# Minibinder variants against an anti-sigma factor from Actinomycetes

Target anti-sigma factor: MLATAAAAFAVGWLVRPTPPPPPLESVAVQVSDPDISATADVVPHTWGVEVKLSGSGFTAGEVYRVAVLEEDGDAAPAGAFLGTGPAELDCNLNSPVLRTDAEGFVVVDASGAVVLSSEF

Starting binder: SRPSSAARRRRYRRAMAGPAEELIRRLLEVGEGGEEMARILRESFDRAAKSSEALYKFGSVFSLAKTLLQLPDPEDRRKLASVARETAA

This is the structural model for those sequences.
């Protein structure tokens, strides 16, 4: 009796499942610049939403800024990246806005024009 | 319900401490531009507790630093470090 219970408890502590893959939510991307090709996924974290942006055609050397849109109309900055021209880039943009409070995101170029957006 | 602004900042900064330290280590291993970016990132993280503005500046610097690791050209890395310095200022 007691040995059986102890063995079952010990096995539970010794066998750890591998963590599940991060939950990815694919989101639609609306591109205003025909030279840009991009896809996006979002990850809901306990600390905020992460936007995983992959794409090409962002003007080489230009700084792009990203903001997560909240339901109250605020745009919360979520990071920036440098365009690499025709080369593909991968960005992870971490936001303190929780996924449940996020309504989308926008990418703006150096002039402040929206070049890419997503509505969740 | 949404957490207060201060609670959101504390949660986010706490969660980002490990990733920021790891990113700093990777930046120090890359060639030109990496050391300067690592310094900027460290300083922006330290300031991130002070205000929402400082937190957002840290977020922008963090993203630029991750982009820097993808840039094989040292001139592009130096340019990005300069952008990060302006962003954090």
């Amino acid at each position: 009796m007691l040995a059986t219970a102890a063995a079952a408890f010990a096995v539970g502590w010794l066998v750890r499942p591998t963590p599940p893959p991060p939950p990815l939510e694919s989101v639609a991307v609306q591109v205003s610049d025909p030279d840009i090709s991009a896809t996006a996924d979002v990850v809901p974290h306990t600390w905020g939403v992460e936007v995983k942006l992959s794409g090409s055609g962002f003007t080489a050397g230009e700084v792009y800024r990203v903001a997560v849109l909240e339901e109250d109309g605020d745009a919360a900055p979520a990071g920036a990246f440098l365009g690499t021209g025709p080369a593909e880039l991968d960005c992870n943009l971490n936001s303190p806005v929780l996924r449940t409070d996020a309504e989308g995101f926008v990418v703006v170029d150096a002039s402040g024009a929206v070049v890419l957006s997503s509505e969740f | 319900s949404r957490p207060s602004s201060a609670a959101r900042r504390r949660r986010y900064r706490r969660a980002m401490a490990g990733p920021a330290e790891e990113l700093i280590r990777r930046l120090l291993e890359v060639g030109e531009g990496g050391e300067e970016m690592a310094r900027i990132l460290r300083e922006s993280f330290d300031r991130a507790a002070k205000s929402s503005e400082a937190l957002y500046k840290f977020g922008s610097v963090f993203s630029l630093a991750k982009t820097l690791l993808q840039l094989p050209d040292p001139e592009d890395r130096r340019k990005l470090a300069s952008v990060a310095r302006e962003t954090a200022a």

All structures and changes in binding described here are computed predictions, not laboratory measurements.

## The contact faces of binder helices 1, 3 and 4

The first mutant has alanine in place of Ser63, a binder residue in helix 3 that rests against target Gly79 and Ala80. Given this mutation, the binder is predicted to bind worse than the starting design, which remains the baseline. Ala63 only grazes target Ala80, Asn92 and Leu93, suggesting that the hydroxyl helps seat the helix.

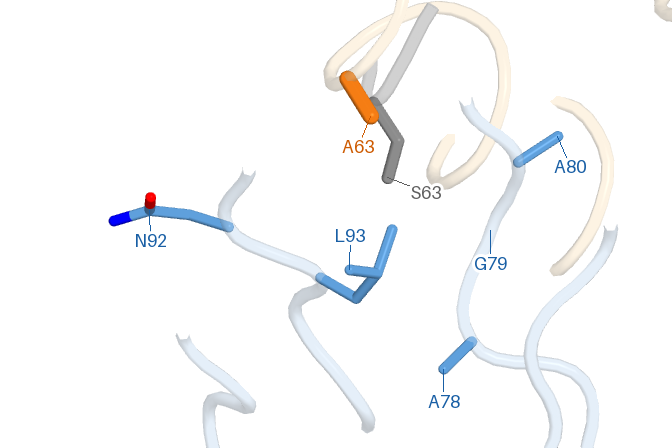
Alanine in place of Ser63, with the old side chain gray, the new one orange, and target Ala78, Gly79, Ala80, Asn92 and Leu93 blue. Only one of the repeated predictions is pictured each time, with dashes for its possible hydrogen bonds; the discussion ignores those that don't recur across predictions.

Asparagine in place of Lys79 changes a helix 4 residue that hydrogen-bonds to the backbone of target Gly61. Carrying it, the binder is predicted to attach far less firmly. Asn79 makes no lasting contact with the target, probably because it is too short to span the gap.

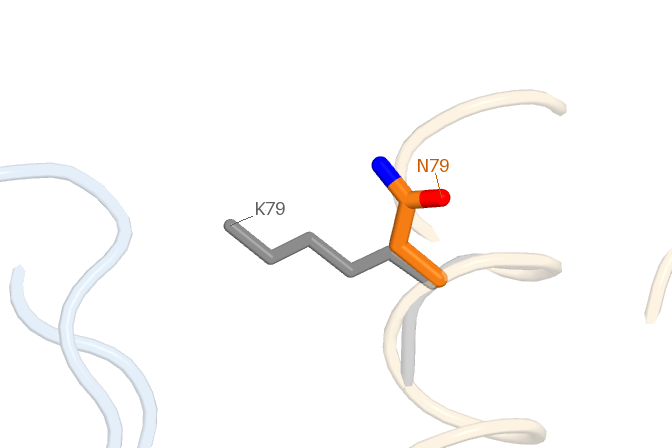
Asparagine in place of Lys79, with the old binder laid onto the new pose and no target residue near enough to draw.

Lysine in place of Tyr12 removes a helix 1 side chain that lies against target Trp47, Asn94, Ser95 and Pro96 and hydrogen-bonds to the Asn94 backbone. This mutant is expected to underperform the baseline. Lys12 meets target Trp47 and Leu98 and bonds to the Pro96 backbone, but the binder shifts. Its Arg8 and Arg11 lose contacts, and new hydrogen bonds from helix 3 apparently do not compensate.

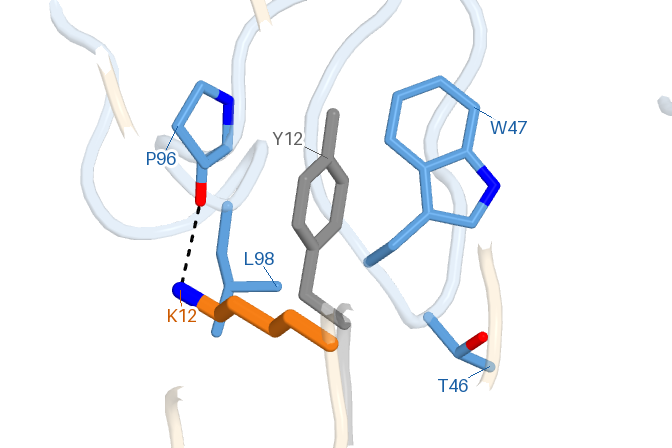
Lysine in place of Tyr12 near target Thr46, Trp47, Pro96 and Leu98, with the old binder laid onto the new pose.

Glutamate in place of Tyr56 replaces a helix 3 ring that covers target Ala76 and Pro77. Once this mutation is made, the modelled interaction is undermined. Glu56 keeps only the Pro77 contact, and a carboxylate is probably a poor partner for this nonpolar patch.

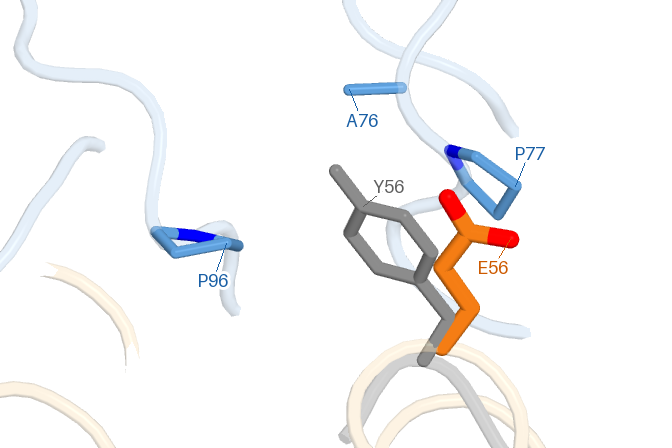
Glutamate in place of Tyr56 beside target Ala76, Pro77 and Pro96.

Valine in place of Leu80 shortens a helix 4 side chain that touches target Leu82. The model predicts an interface of about the same strength, and the baseline keeps leucine. Val80 still reaches Leu82, so the smaller hydrophobic group seems sufficient.

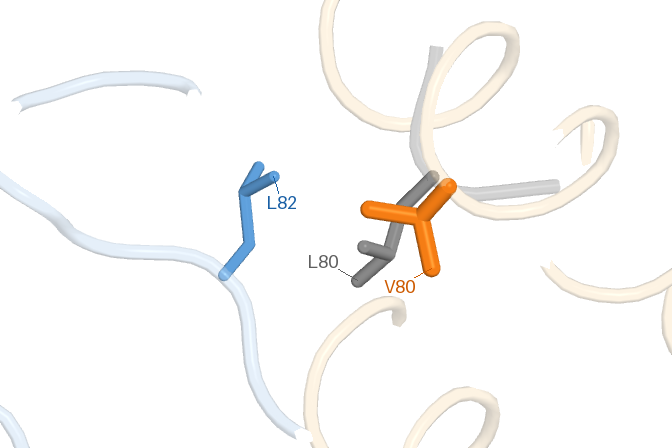
Valine in place of Leu80 beside target Leu82.

## The surface around target Trp47, Asn94 and Pro96

Serine in place of Phe62 removes a helix 3 ring that only brushes target Asn94. The target is predicted to be engaged far worse than by the baseline. The mutant cannot be placed reliably on the target. So light a contact does not explain the loss, and the ring may instead support the binder's own fold.

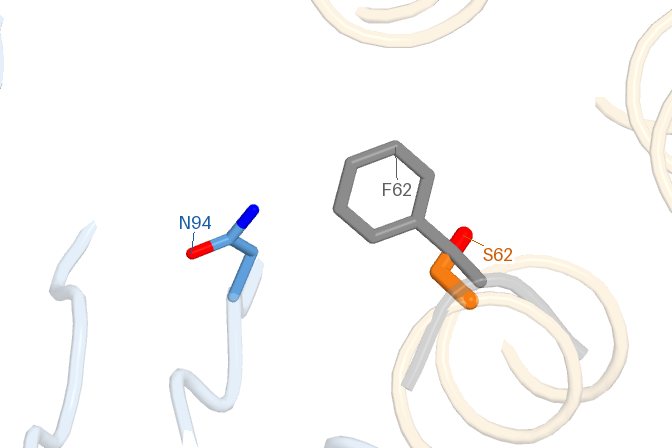
Serine in place of Phe62 near target Asn94, with the mutant laid onto the earlier design's pose.

Valine in place of Leu55 trims a helix 3 residue that leans on target Pro96. Given this mutation, the binder is expected to bind much as before, and the baseline stands. Val55 retains the proline contact, which may be why it is tolerated even though binder Arg8 loses its own contact with Pro96.

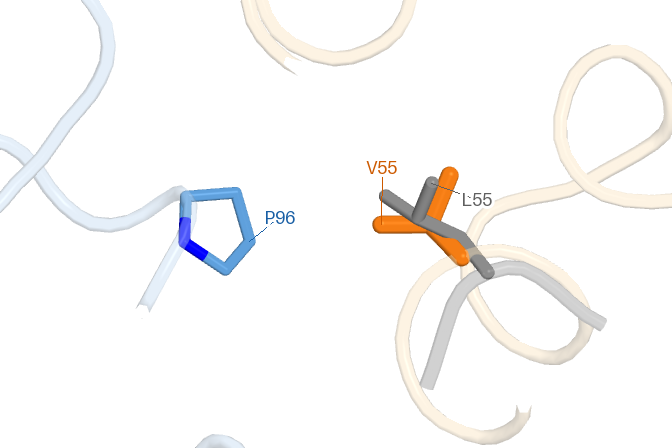
Valine in place of Leu55 beside target Pro96.

Tyrosine in place of Ala15 enlarges a helix 1 residue that sits against target Trp47. Carrying it, the binder is expected to attach far less firmly. Tyr15 still touches Trp47, but binder Arg8, Arg11 and Tyr12 lose contacts with target Glu70, Trp47 and Ser95, respectively. The ring probably crowds a space suited to a methyl group.

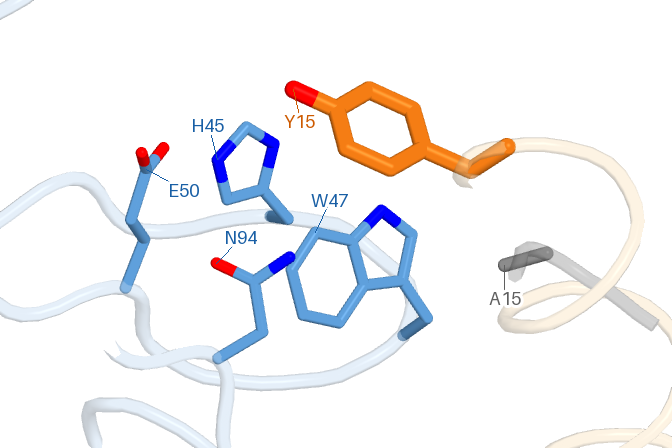
Tyrosine in place of Ala15 among target His45, Trp47, Glu50 and Asn94.

The next mutant combines leucine in place of Ser60 with arginine in place of Phe62. In helix 3, the serine meets target Gly79 and the phenylalanine skims target Asn94. The binder is predicted to underperform the baseline by a wide margin. No dependable bound arrangement emerges. Losing Phe62 could suffice, as the serine mutant at that position suggests, but the effect of Leu60 cannot be separated.

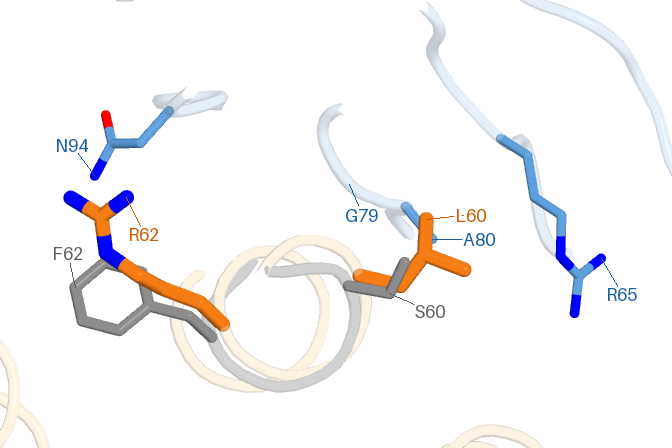
Leucine in place of Ser60 and arginine in place of Phe62 near target Arg65, Gly79, Ala80 and Asn94, with the mutant laid onto the earlier design's pose.

Tryptophan in place of Arg8 replaces a helix 1 residue that forms a salt bridge with target Glu70 and touches Pro96. Once it is made, the computed interaction is weakened. Trp8 lies against target Trp47, while binder Arg11 loses that contact and Tyr12 loses its bond to the target Asn94 backbone. These losses and the missing charge probably outweigh gains elsewhere, including packing at target Leu82.

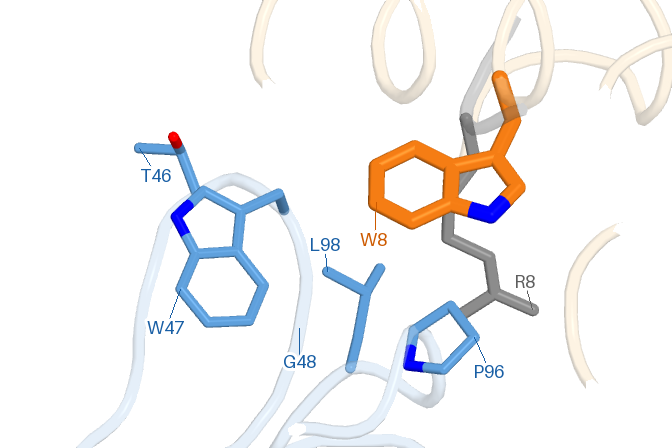
Tryptophan in place of Arg8 near target Trp47, Pro96 and Leu98, with the old binder laid onto the new pose.

Glycine in place of Tyr56 removes the side chain lying over target Ala76 and Pro77. The model predicts a much weaker interface. Gly56 scarcely reaches Pro77, and binder Gln70 loses its hydrogen bond to the target Asp90 backbone. As with glutamate, lost ring packing is a likely cause, and glycine may also loosen helix 3.

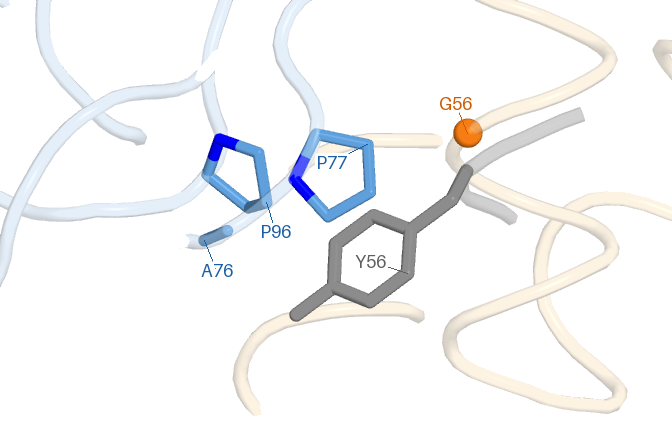
Glycine in place of Tyr56 beside target Ala76, Pro77 and Pro96.

Methionine in place of Tyr12 exchanges the ring that contacts target Trp47 and Asn94 through Pro96 for a flexible chain. The target is expected to be engaged far worse than by the baseline. Met12 keeps much of the packing but lacks the Ser95 contact and the Asn94 backbone bond, and binder Arg8 loses its salt bridge. Together with the lysine mutant, this suggests a need for tyrosine's ring, its hydroxyl or both.

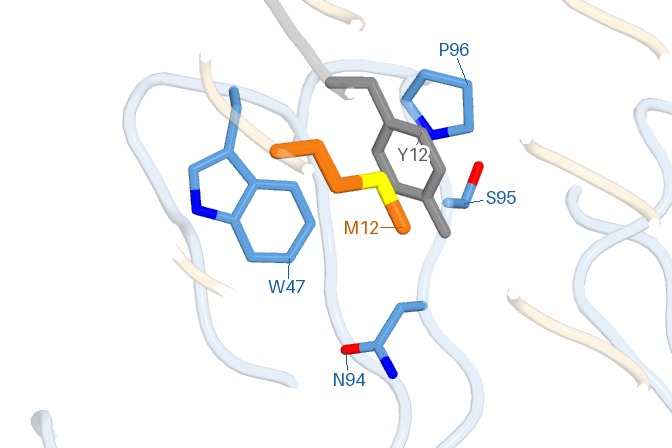
Methionine in place of Tyr12 among target Trp47, Asn94, Ser95 and Pro96.

## Binder helix 3 along the target strands

Glutamine in place of Lys66 removes a charge from a helix 3 position in light contact with target Asn92. Given this mutation, the binder is predicted to bind better, and the mutant becomes the baseline. Gln66 also touches Asn92 only lightly, so the contacts do not explain the gain.

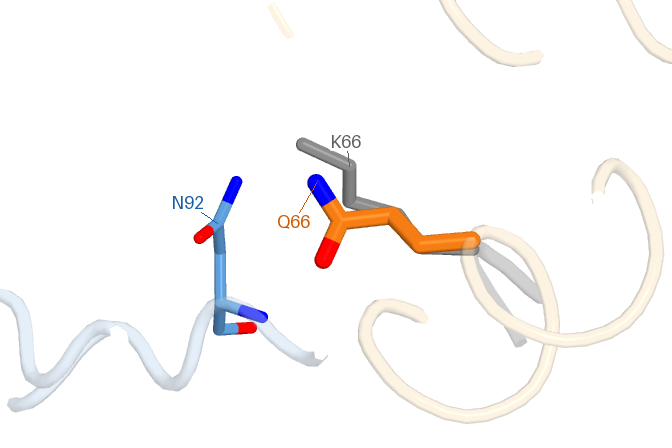
Glutamine in place of Lys66 beside target Asn92.

Threonine in place of Ser63 adds a methyl group to a residue that, in this baseline, hydrogen-bonds to the target Ala80 backbone. Carrying it, the binder is predicted to attach less firmly, so serine stays. Thr63 touches target Ala80, Cys91 and Leu93 and bonds to the Asn92 backbone instead. Since alanine also falls short, the site seems to prefer a hydroxyl on a small, unbranched side chain.

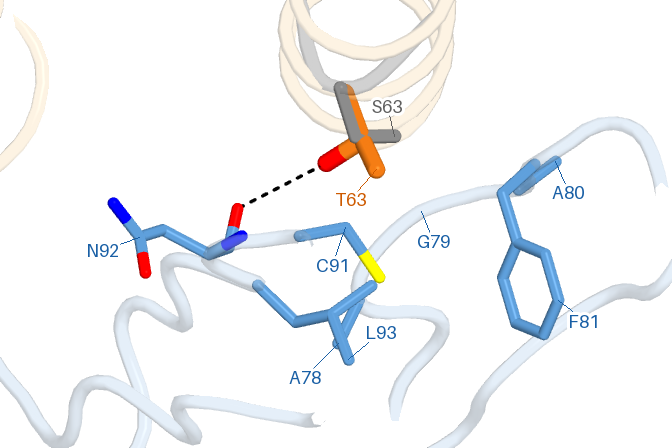
Threonine in place of Ser63 among target Ala78 to Phe81 and Cys91 to Leu93.

Arginine in place of Tyr56 is paired with valine in place of Thr87. The tyrosine covers target Ala76 and Pro77, while the threonine, in helix 4, just reaches target Arg65. This mutant is expected to underperform the baseline, and neither mutation is kept. Arg56 forms a salt bridge with target Glu70, and Val87 has no stable contact. The binder shifts, its Arg8 losing Glu70 and its Tyr12 losing target Asn94. The new bridge may simply displace the old one, though neither mutation is tested alone.

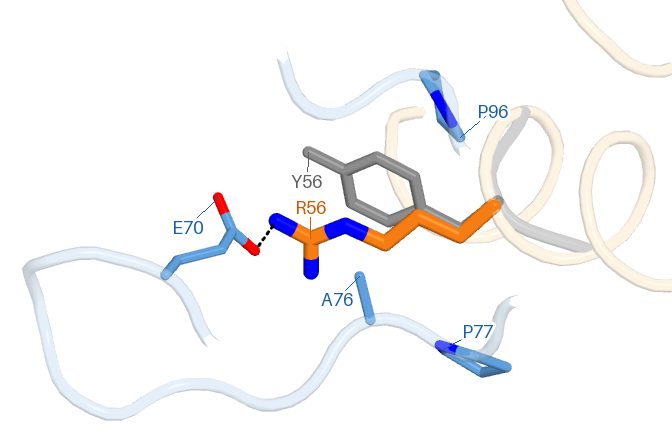
Arginine in place of Tyr56 near target Glu70, Ala76, Pro77 and Pro96, with the old binder laid onto the new pose.

Alanine in place of Gly59 adds a methyl group where helix 3 grazes target Gly79. The model predicts a stronger interface, and the mutation joins Gln66 in the baseline. Ala59 rests on target Ala78, binder Ser63 regains contact with target Gly79, and binder Lys79 recovers its bond to the target Gly61 backbone. The methyl probably fills a small gap and may also steady the helix.

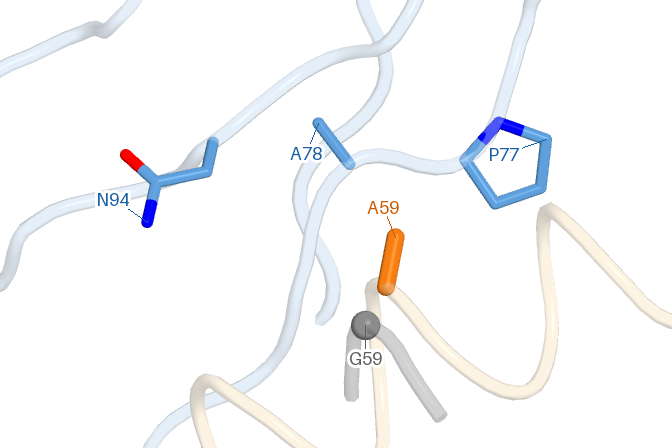
Alanine in place of Gly59 beside target Pro77, Ala78 and Asn94.

Methionine in place of Leu64 alters a helix 3 residue that lies against target Ala80. The target is predicted to be engaged better than by the baseline, and the mutation is carried forward. Met64 keeps the Ala80 contact. Elsewhere, binder Arg8 gains a salt bridge with target Asp101 and new packing forms at target Trp47 and Pro96, while helix 1 loses contacts with target Asn94. The flexible chain may let the binder settle differently, but the local contact does not explain the gain.

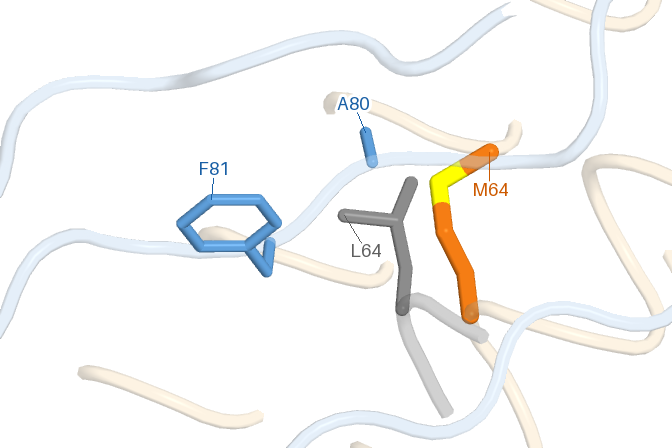
Methionine in place of Leu64 beside target Ala80 and Phe81.

Isoleucine in place of Ser4 comes together with asparagine in place of Thr67. The serine, in the N-terminal loop, has no persistent target contact, and the threonine, in helix 3, only brushes target Cys91. Once both mutations are made, the modelled interaction is strengthened, and the mutant becomes the baseline. Ile4 rests on target Pro96. Asn67 hydrogen-bonds to the backbones of target Ala80 and Asn92 and touches Phe81 and Cys91. Binder Arg8 trades its salt bridge with target Glu70 for a bond to the Pro96 backbone. Both the added nonpolar contact and the amide bridging two strands could help, so neither can take sole credit.

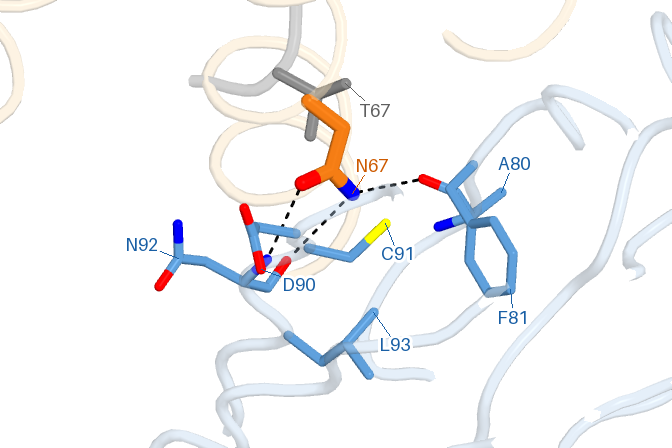
Asparagine in place of Thr67 among target Ala80, Phe81 and Asp90 to Leu93.

## The whole interface

The best design carries Ile4, Ala59, Met64, Gln66 and Asn67. It is predicted to bind far better than the starting design, and its interface is modelled with confidence.

Best design: SRPISAARRRRYRRAMAGPAEELIRRLLEVGEGGEEMARILRESFDRAAKSSEALYKFASVFSMAQNLLQLPDPEDRRKLASVARETAA

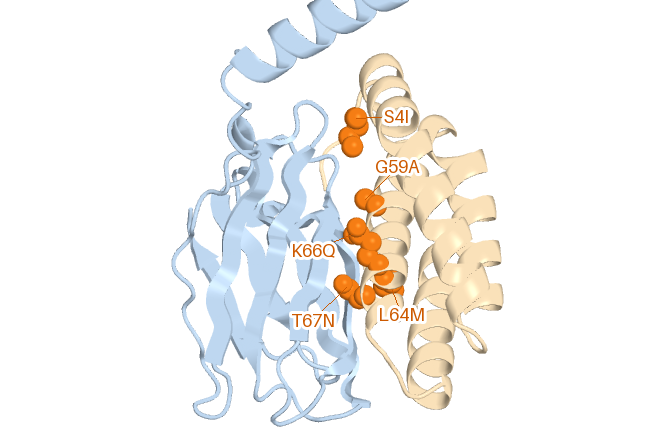
The whole final complex, with the target pale blue, the binder pale orange and the side chains that differ from the start as orange spheres.

The predictions favor a binder whose helix 3 fits closely along target Ala78 to Phe81 and Asp90 to Asn94, offering hydroxyls and amides to the strand backbones. In the best design, binder Ser60, Ser63, Asn67 and Gln70 make those bonds, while Gln66 bonds to target Asn94. On the same helix, alanine is preferred to glycine at position 59 and methionine to leucine at 64.

Aromatic residues are favored at binder positions 12, 56 and 62. Tyr12 covers target Trp47 and Pro96, Tyr56 covers target Ala76 and nearby proline, and Phe62 may serve mainly to support the fold. Binder position 8 favors arginine over tryptophan, and position 79 appears to need lysine's reach to the target Gly61 backbone. Positions 55 and 80 accept either leucine or valine, and isoleucine at 4 may add useful cover over target Pro96.

The predictions argue against bulk at binder position 15, alanine or threonine at 63, and removing any of those aromatic rings. They also caution against judging a mutation by its new contacts alone, since several mutants that gain a hydrogen bond or salt bridge while disturbing helix 1 are expected to bind less well.